# Side-chain changes in a minibinder against an OmpH family protein

The surface this binder covers is helical, with leucine, alanine and methionine side chains lying among glutamates and glutamines. It belongs to an OmpH family outer membrane protein from unclassified Flavobacteriales, and the 63-residue minibinder meets it with its first and third helices. Every structure and binding outcome here comes from prediction, and nothing has been measured.

Target sequence: MRYLSIIALITLFSVSSAYAQSKMKFGHINSQELLEAMPEKAEADKALEDFAMQLEKQLQAMSSEYENKIRDYEANSAVMSDIIRQTKEGEIQDLGQRIQSFQQNAQQSLGKKEAEVYQPILDKAKEGIEAVSKEGGYAYVFDSSAGTLLYQPEGDNIIDLVKKKLGITGPPPAPTE

Starting binder: SKDRALKKFLLSVILGFLPNASPAQRPVIQEYARRMQRLIDDDDADDREALRLFRDFRRALAQ

A model of the two together, with the target as the first chain:
């Protein structure tokens, strides 16, 4: 009688241990697809595009001035005094250097602007993925966007759960033509 | 879109690195300049694709 109760308790403990050991829940999500579905991404894309166009207009103005100075120099150099010619050559050289510096600064400014407009969206997406993963009891969730997953059953895809968590209810915004 | 001004601007920024490029940087600059030129030549390429390509250039240039 007493040994039957001990055997039943040992059997229950063994079954519980095997059950816990065999139950790992895995998920996957395409993080790029999630980002494309977020309405904030369309706004960020436009903000970056507008900023890049602002820089383009500034470089175009500098380049037009540079071309005008070269054209005026070529048209008038034969009648310039030596002092005026050296001054004009120096102005052309200085503007050429400023254009080159602007191109370097533009690269850095575009990088800073991109981080400014996209990082909050990436943080929101990460928080949504983490929340869904914890609520769903997932042991691991893998990003499929890099093409590194060789087997990804659709039933393990958490993208719709993350969209719901983030309040995304419509189709993704259309790409800009 | 027929407006190529932004793509041409991004190409000019990429090419602006060539005069001072290290030997390791030169092939990176040349490759991304070729890719940006292909986007300029593609009537269907949009500016967002060009901005993504430019982001990849910045990352590749920084190693």
């Amino acid at each position: 009688m007493r040994y039957l109760s001990i055997i039943a308790l040992i059997t229950l403990f063994s079954v519980s241990s095997a059950y816990a050991q065999s139950k790992m829940k895995f998920g996957h999500i395409n993080s790029q697809e999630l980002l494309e579905a977020m309405p904030e991404k369309a706004e960020a894309d436009k903000a970056l595009e507008d900023f890049a166009m602002q820089l383009e207009k500034q470089l175009q103005a500098m380049s037009s001035e540079y071309e005008n100075k070269i054209r005026d120099y070529e048209a008038n150099s034969a009648v310039m005094s030596d002092i005026i010619r050296q001054t004009k050559e120096g102005e052309i050289q200085d503007l050429g250097q400023r254009i080159q510096s602007f191109q370097q600064n533009a690269q850095q400014s575009l990088g800073k602007k991109e981080a400014e407009v996209y990082q909050p969206i990436l943080d929101k997406a990460k928080e949504g993925i983490e929340a869904v993963s914890k609520e769903g009891g997932y042991a691991y969730v893998f990003d499929s966007s890099a093409g590194t997953l060789l087997y990804q059953p659709e039933g393990d895809n958490i993208i719709d759960l993350v969209k719901k968590k983030l309040g995304i209810t419509g189709p993704p915004p259309a790409p800009t033509e | 879109s027929k407006d190529r001004a932004l793509k041409k601007f991004l190409l000019s920024v990429i090419l602006g690195f060539l005069p001072n490029a290290s030997p390791a940087q030169r092939p990176v600059i040349q490759e991304y300049a070729r890719r940006m030129q292909r986007l300029i030549d593609d009537d269907d390429a949009d500016d967002r694709e060009a901005l993504r390509l430019f982001r990849d250039f910045r990352r590749a240039l920084a190693q």

Residues belong to the binder unless marked as the target's. Each candidate is built on the best design so far and compared with it.

## G16→Q and R55→N

G16 in helix 1 lightly touches target Q100, Q103 and Q104, while R55 in helix 3 forms a salt bridge with target E114. The candidate ranks worse and has no reliable pose. Losing the charge pair or crowding the glutamines could be responsible.

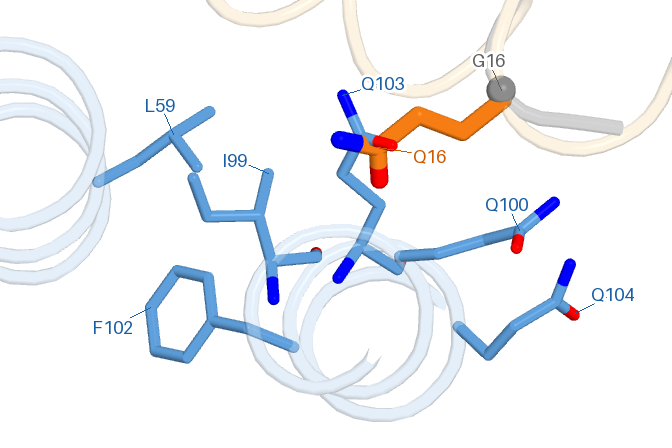
G16→Q is overlaid on the earlier pose near target Q100, Q103 and Q104, with the old residue gray, the new one orange and the target's residues blue. Here and below, any dashes link polar atoms that lie close in one sampled model; some don't hold up in repeat predictions, and the text doesn't count them.

## R55→Y and R58→Y

Both helix 3 arginines pair with target E114, and R58 also rests against target Q107 and G111. Two tyrosines are predicted to impair binding. No convincing complex emerges, plausibly because neutral rings cannot replace the attraction to the glutamate.

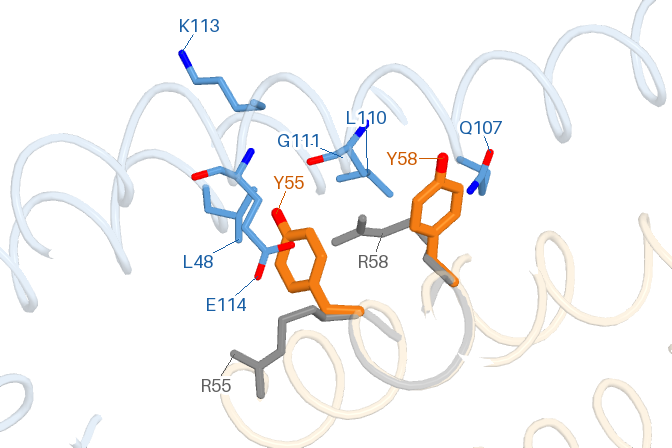
R55→Y and R58→Y are laid onto the earlier pose beside target Q107, G111 and E114.

## D3→A and D47→G

D3, in a loop, has no steady partner, and D47 in helix 3 lies near target E49. This candidate is predicted to bind far better, and both changes carry forward. A3 still lacks a steady contact, and G47 only grazes target E49. Relief of repulsion from an acidic surface is the likely reason, though neither change is tested alone.

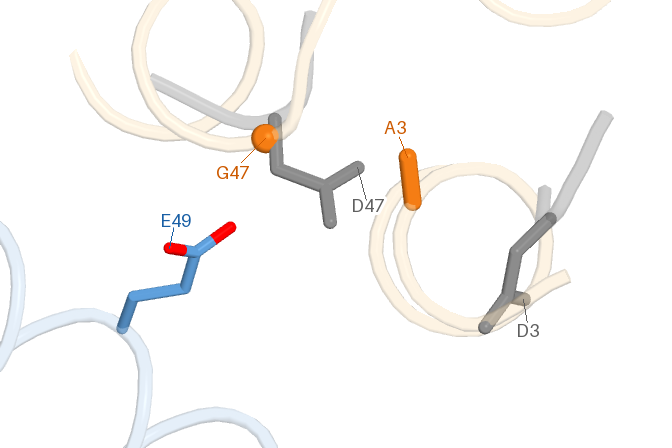
D3→A and D47→G appear with target E49.

## L6→K

L6 in helix 1 lies against target A52 and M53. The calculation strongly disfavors lysine here and finds no dependable pose. A charged group probably gives up too much contact with water on entering this nonpolar patch.

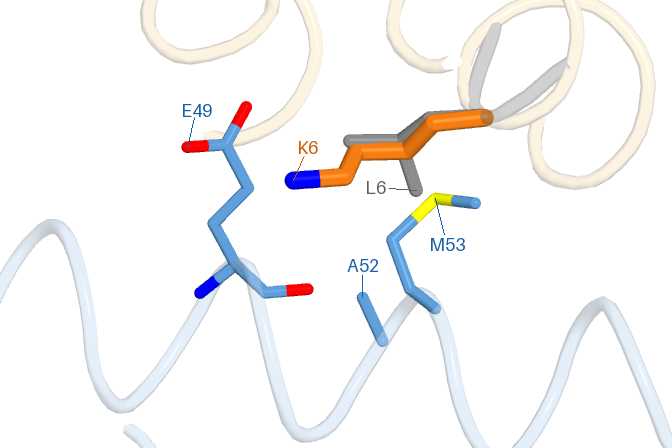
L6→K is superimposed on the earlier pose near target E49, A52 and M53.

## L51→F

L51 in helix 3 contacts target L48 and E49. With phenylalanine, the design ranks far worse. The ring meets target L48, L110, G111 and E114 in a shifted pose. R4 and A5 gain backbone hydrogen bonds to target E49, but L6 loses target M53, and F17 loses target Q104 and Q107. Accommodating the bulkier ring may cost packing elsewhere.

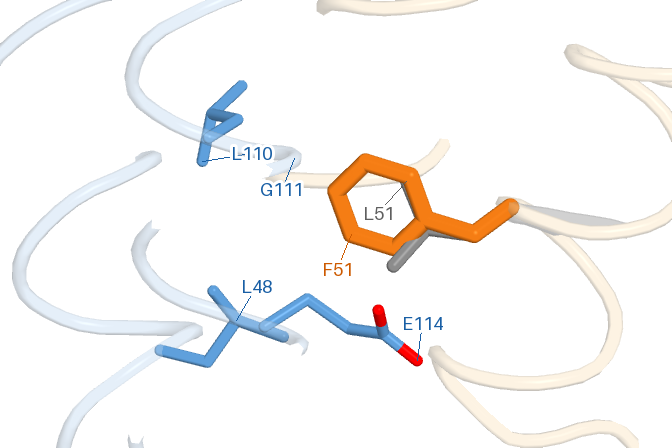
L51→F is shown among target L48, L110, G111 and E114, with the old binder laid onto the new pose.

## L6→I and F9→V

Along helix 1, L6 touches target A52 and M53, and F9 covers target L55, E56 and L59. The pair is predicted to improve binding and is kept.

The binder shifts, placing I6 against target L48, E49 and A52, and V9 against target L55, E56 and L110. Residues 4 to 6 all make backbone hydrogen bonds to target E49, while F17, R48 and L51 give up some packing. The compact, branched side chains may let the start of the helix, where backbone NH groups are free, settle onto that glutamate.

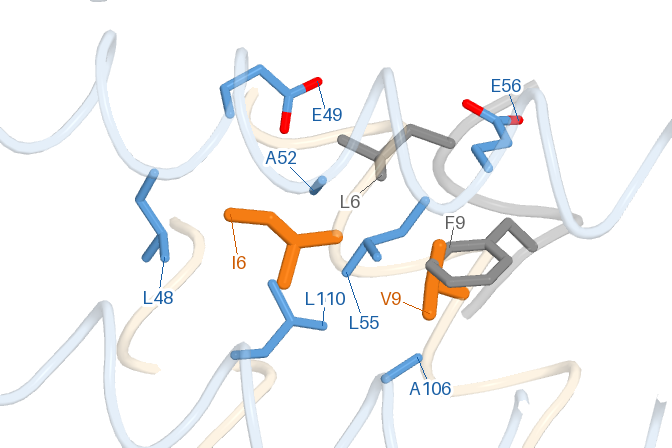
L6→I and F9→V face target L48, E49, A52, L55, E56 and L110.

## A3→L and R58→K

A3 now skims target E49, and R58 only brushes target Q104 and Q107. The calculation disfavors this candidate. L3 stays at the fringe of target E49 and K58 at that of target Q104, while K2 moves away from the like-charged target K41. These contacts do not explain the decline.

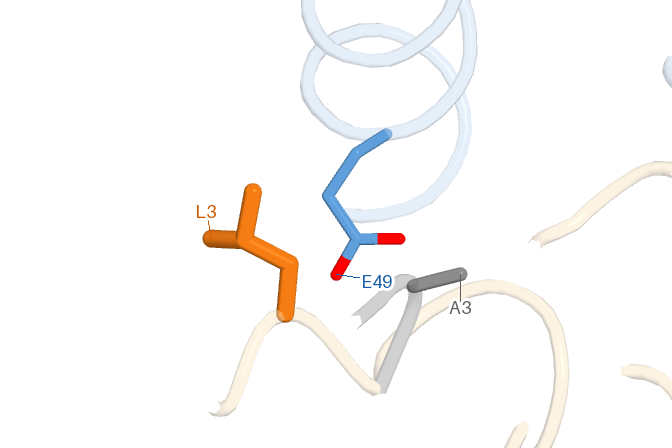
A3→L is drawn beside target E49, with the old binder overlaid on the new pose.

## R4→Q and R48→K

R4 in helix 1 makes a backbone hydrogen bond to target E49. R48 in helix 3 pairs with target E114 and leans on target Y118. Predicted binding is far worse, with no trustworthy pose. Glutamine removes a positive charge near an acidic surface, and lysine lacks arginine's broad, flat tip, so either could contribute.

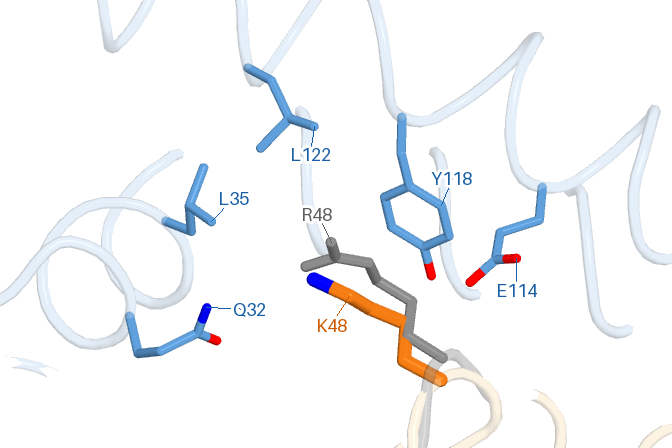
R48→K appears near target E114, Y118 and L122.

## A5→S

A5 in helix 1 sits against target A52 and M53, with a backbone hydrogen bond to target E49. Serine ranks far worse, and the binder cannot be placed with confidence. The added hydroxyl probably suits this nonpolar contact less well than a plain methyl group, and serine also tends to make helices less stable.

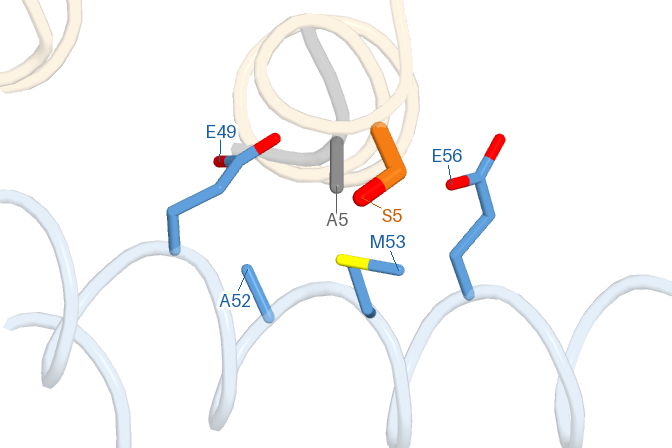
A5→S is laid onto the earlier pose beside target E49, A52, M53 and E56.

## I6→N and K8→H

I6 nestles among target L48, E49 and A52, and nearby K8 forms a salt bridge with target E56. Together the changes are predicted to impair binding severely, leaving no clear pose. Polarity at position 6 is a plausible cause, as with lysine earlier, although losing the charge at position 8 may add to it.

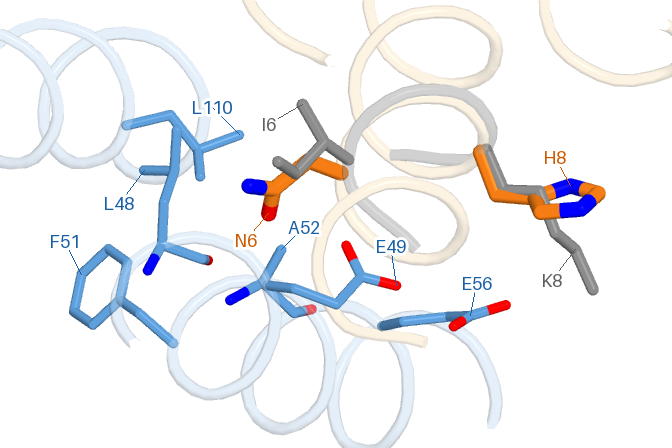
I6→N and K8→H are overlaid on the earlier pose near target L48, E49, A52 and E56.

## F17→Q

F17 in helix 1 has only a glancing contact with target Q104. Glutamine is favored by the calculation and joins the best design so far. Q17 lightly touches target Q100 and Q104, and one hydrogen bond from S12 to target Q103 disappears. The contacts offer no clear explanation, but an amide may suit this polar edge better than a poorly buried ring.

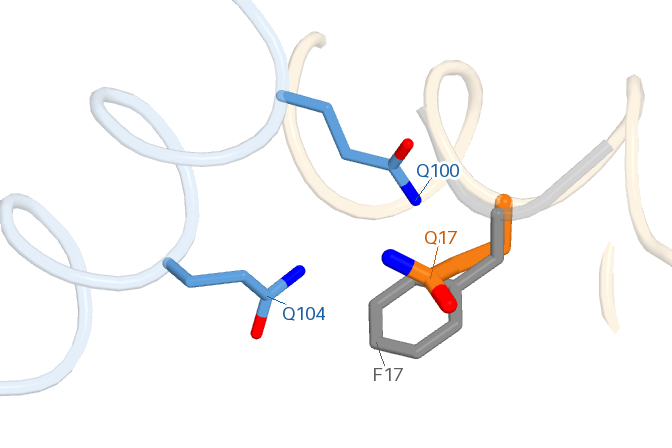
F17→Q is shown with target Q100 and Q104.

## R48→I and F54→T

In helix 3, R48 contacts target E114 and Y118, and F54 rests on target Q107. The candidate ranks about the same and is not kept. I48 retains target Y118, and T54 retains target Q107. The salt bridges from positions 48 and 8 vanish, perhaps offset by a regained S12 hydrogen bond to target Q103 and by R58 packing against target Q107.

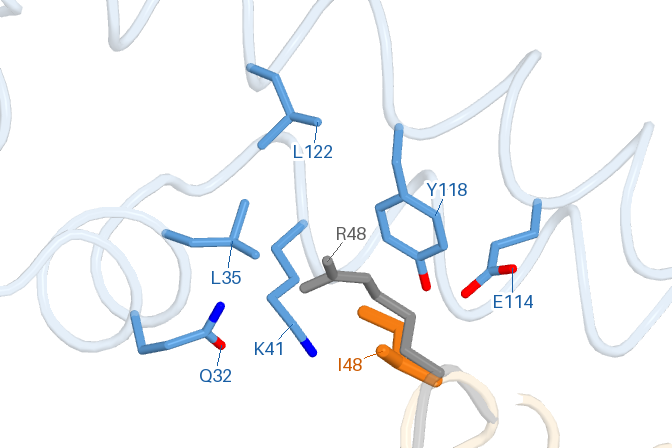
R48→I is drawn near target L35, E114 and Y118.

## V13→Y and L51→Y

V13 in helix 1 meets target Q103 and Q107, while L51 now lies against target L110 and E114. This design is predicted to bind far worse, and its placement is uncertain. The rings may be too large for these sites, which would agree with the result for phenylalanine at position 51.

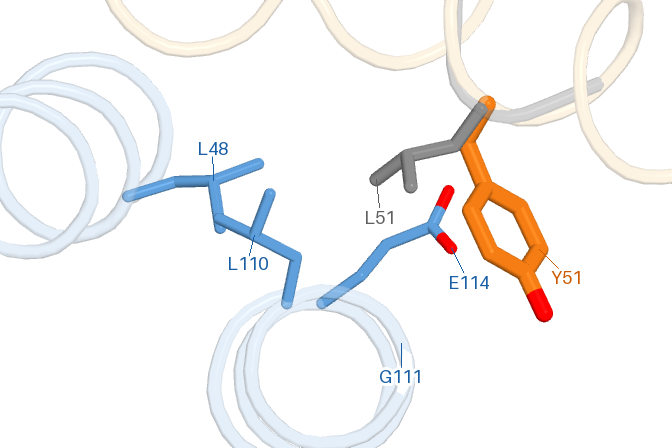
L51→Y is superimposed on the earlier pose among target L48, L110, G111 and E114.

## A5→H and R48→D

A5 contacts target E49, A52, M53 and E56, and R48 spans target E114 and Y118. The combination ranks worse. H5 keeps the backbone bond and adds a hydrogen bond to target E56. D48 pairs with target K41 but lies close to target E36 and D45, and V9 trades target L110 for target L59. Repulsion and altered packing may outweigh the new bonds.

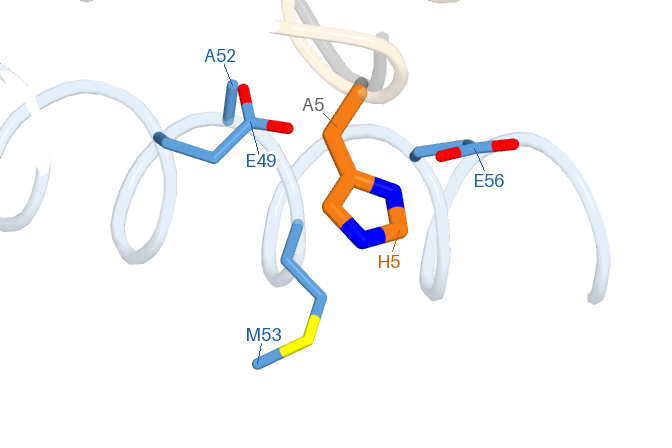
A5→H appears beside target E49, A52, M53 and E56.

## R4→H and A5→K

Both original residues make backbone hydrogen bonds to target E49, and A5 also touches target A52, M53 and E56. The pair is strongly disfavored by the calculation. Yet both backbone bonds persist, and salt bridges form from K5 to target E56 and from K2 to target E36. V9 loses target L55, which may matter, but the contacts do not account for so large a drop.

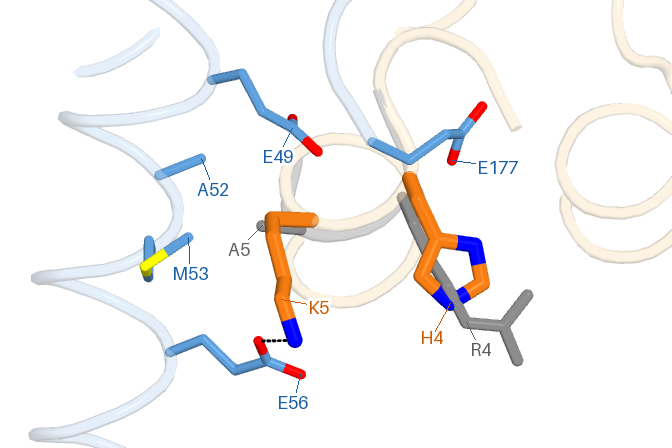
R4→H and A5→K are shown with target E49, A52, M53 and E56.

## K8→T and R48→L

K8 pairs with target E56, and R48 with target E114 while touching target Y118. Predicted binding is essentially unchanged, so neither change is kept. T8 and L48 touch the same partners without the salt bridges, and L51 loses target L110. R4 picks up a salt bridge to target E56, possibly compensating.

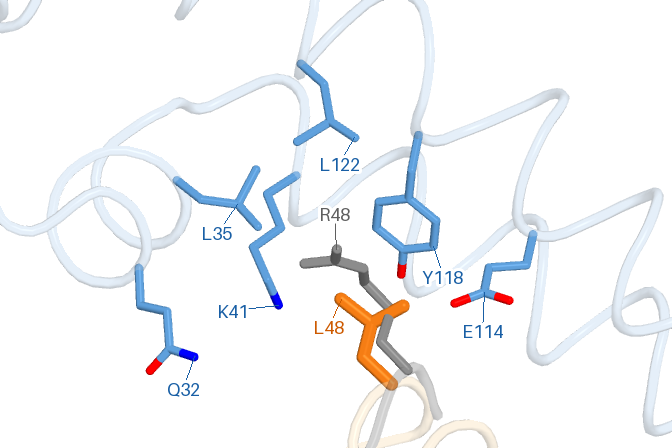
R48→L is drawn near target E114, Y118 and L122.

## The design with D3→A, L6→I, F9→V, F17→Q and D47→G

The best design overall carries these five changes. It ranks far better than the start, and its interface is predicted with confidence.

Final binder: SKARAIKKVLLSVILGQLPNASPAQRPVIQEYARRMQRLIDDDDADGREALRLFRDFRRALAQ

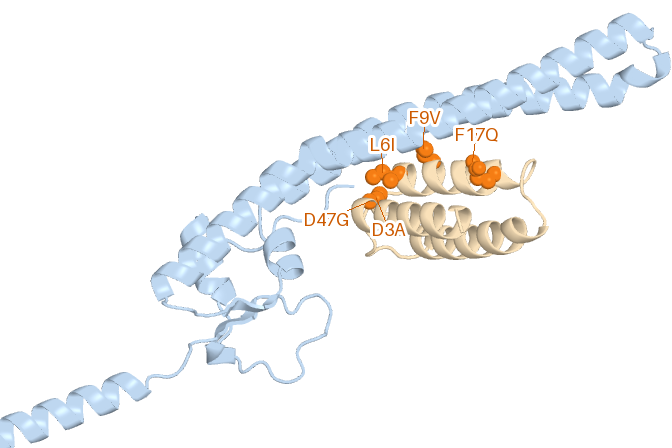
The whole final complex shows the target in pale blue, the binder in pale orange and the changed side chains as orange spheres.

## What the predictions favor against this target

The predictions favor compact nonpolar side chains on helix 1. A5, I6 and V9 cover the patch formed by target L48, A52, M53, L55 and L110, supported by L10 and V13, while the backbone of residues 4 to 6 engages target E49. On helix 3, leucine is preferred to an aromatic ring at position 51, and R55 pairs with target E114.

At the edges, the calculation favors glutamine over phenylalanine at position 17 and the joint removal of the aspartates at 3 and 47. The salt bridges from K8 and R48 appear replaceable. R4 seems worth retaining, although it is never changed alone.

The changes to avoid, by these predictions, are polar side chains at positions 5 and 6, extra bulk at 51 and possibly 13, and probably added negative charge facing the target's acidic residues.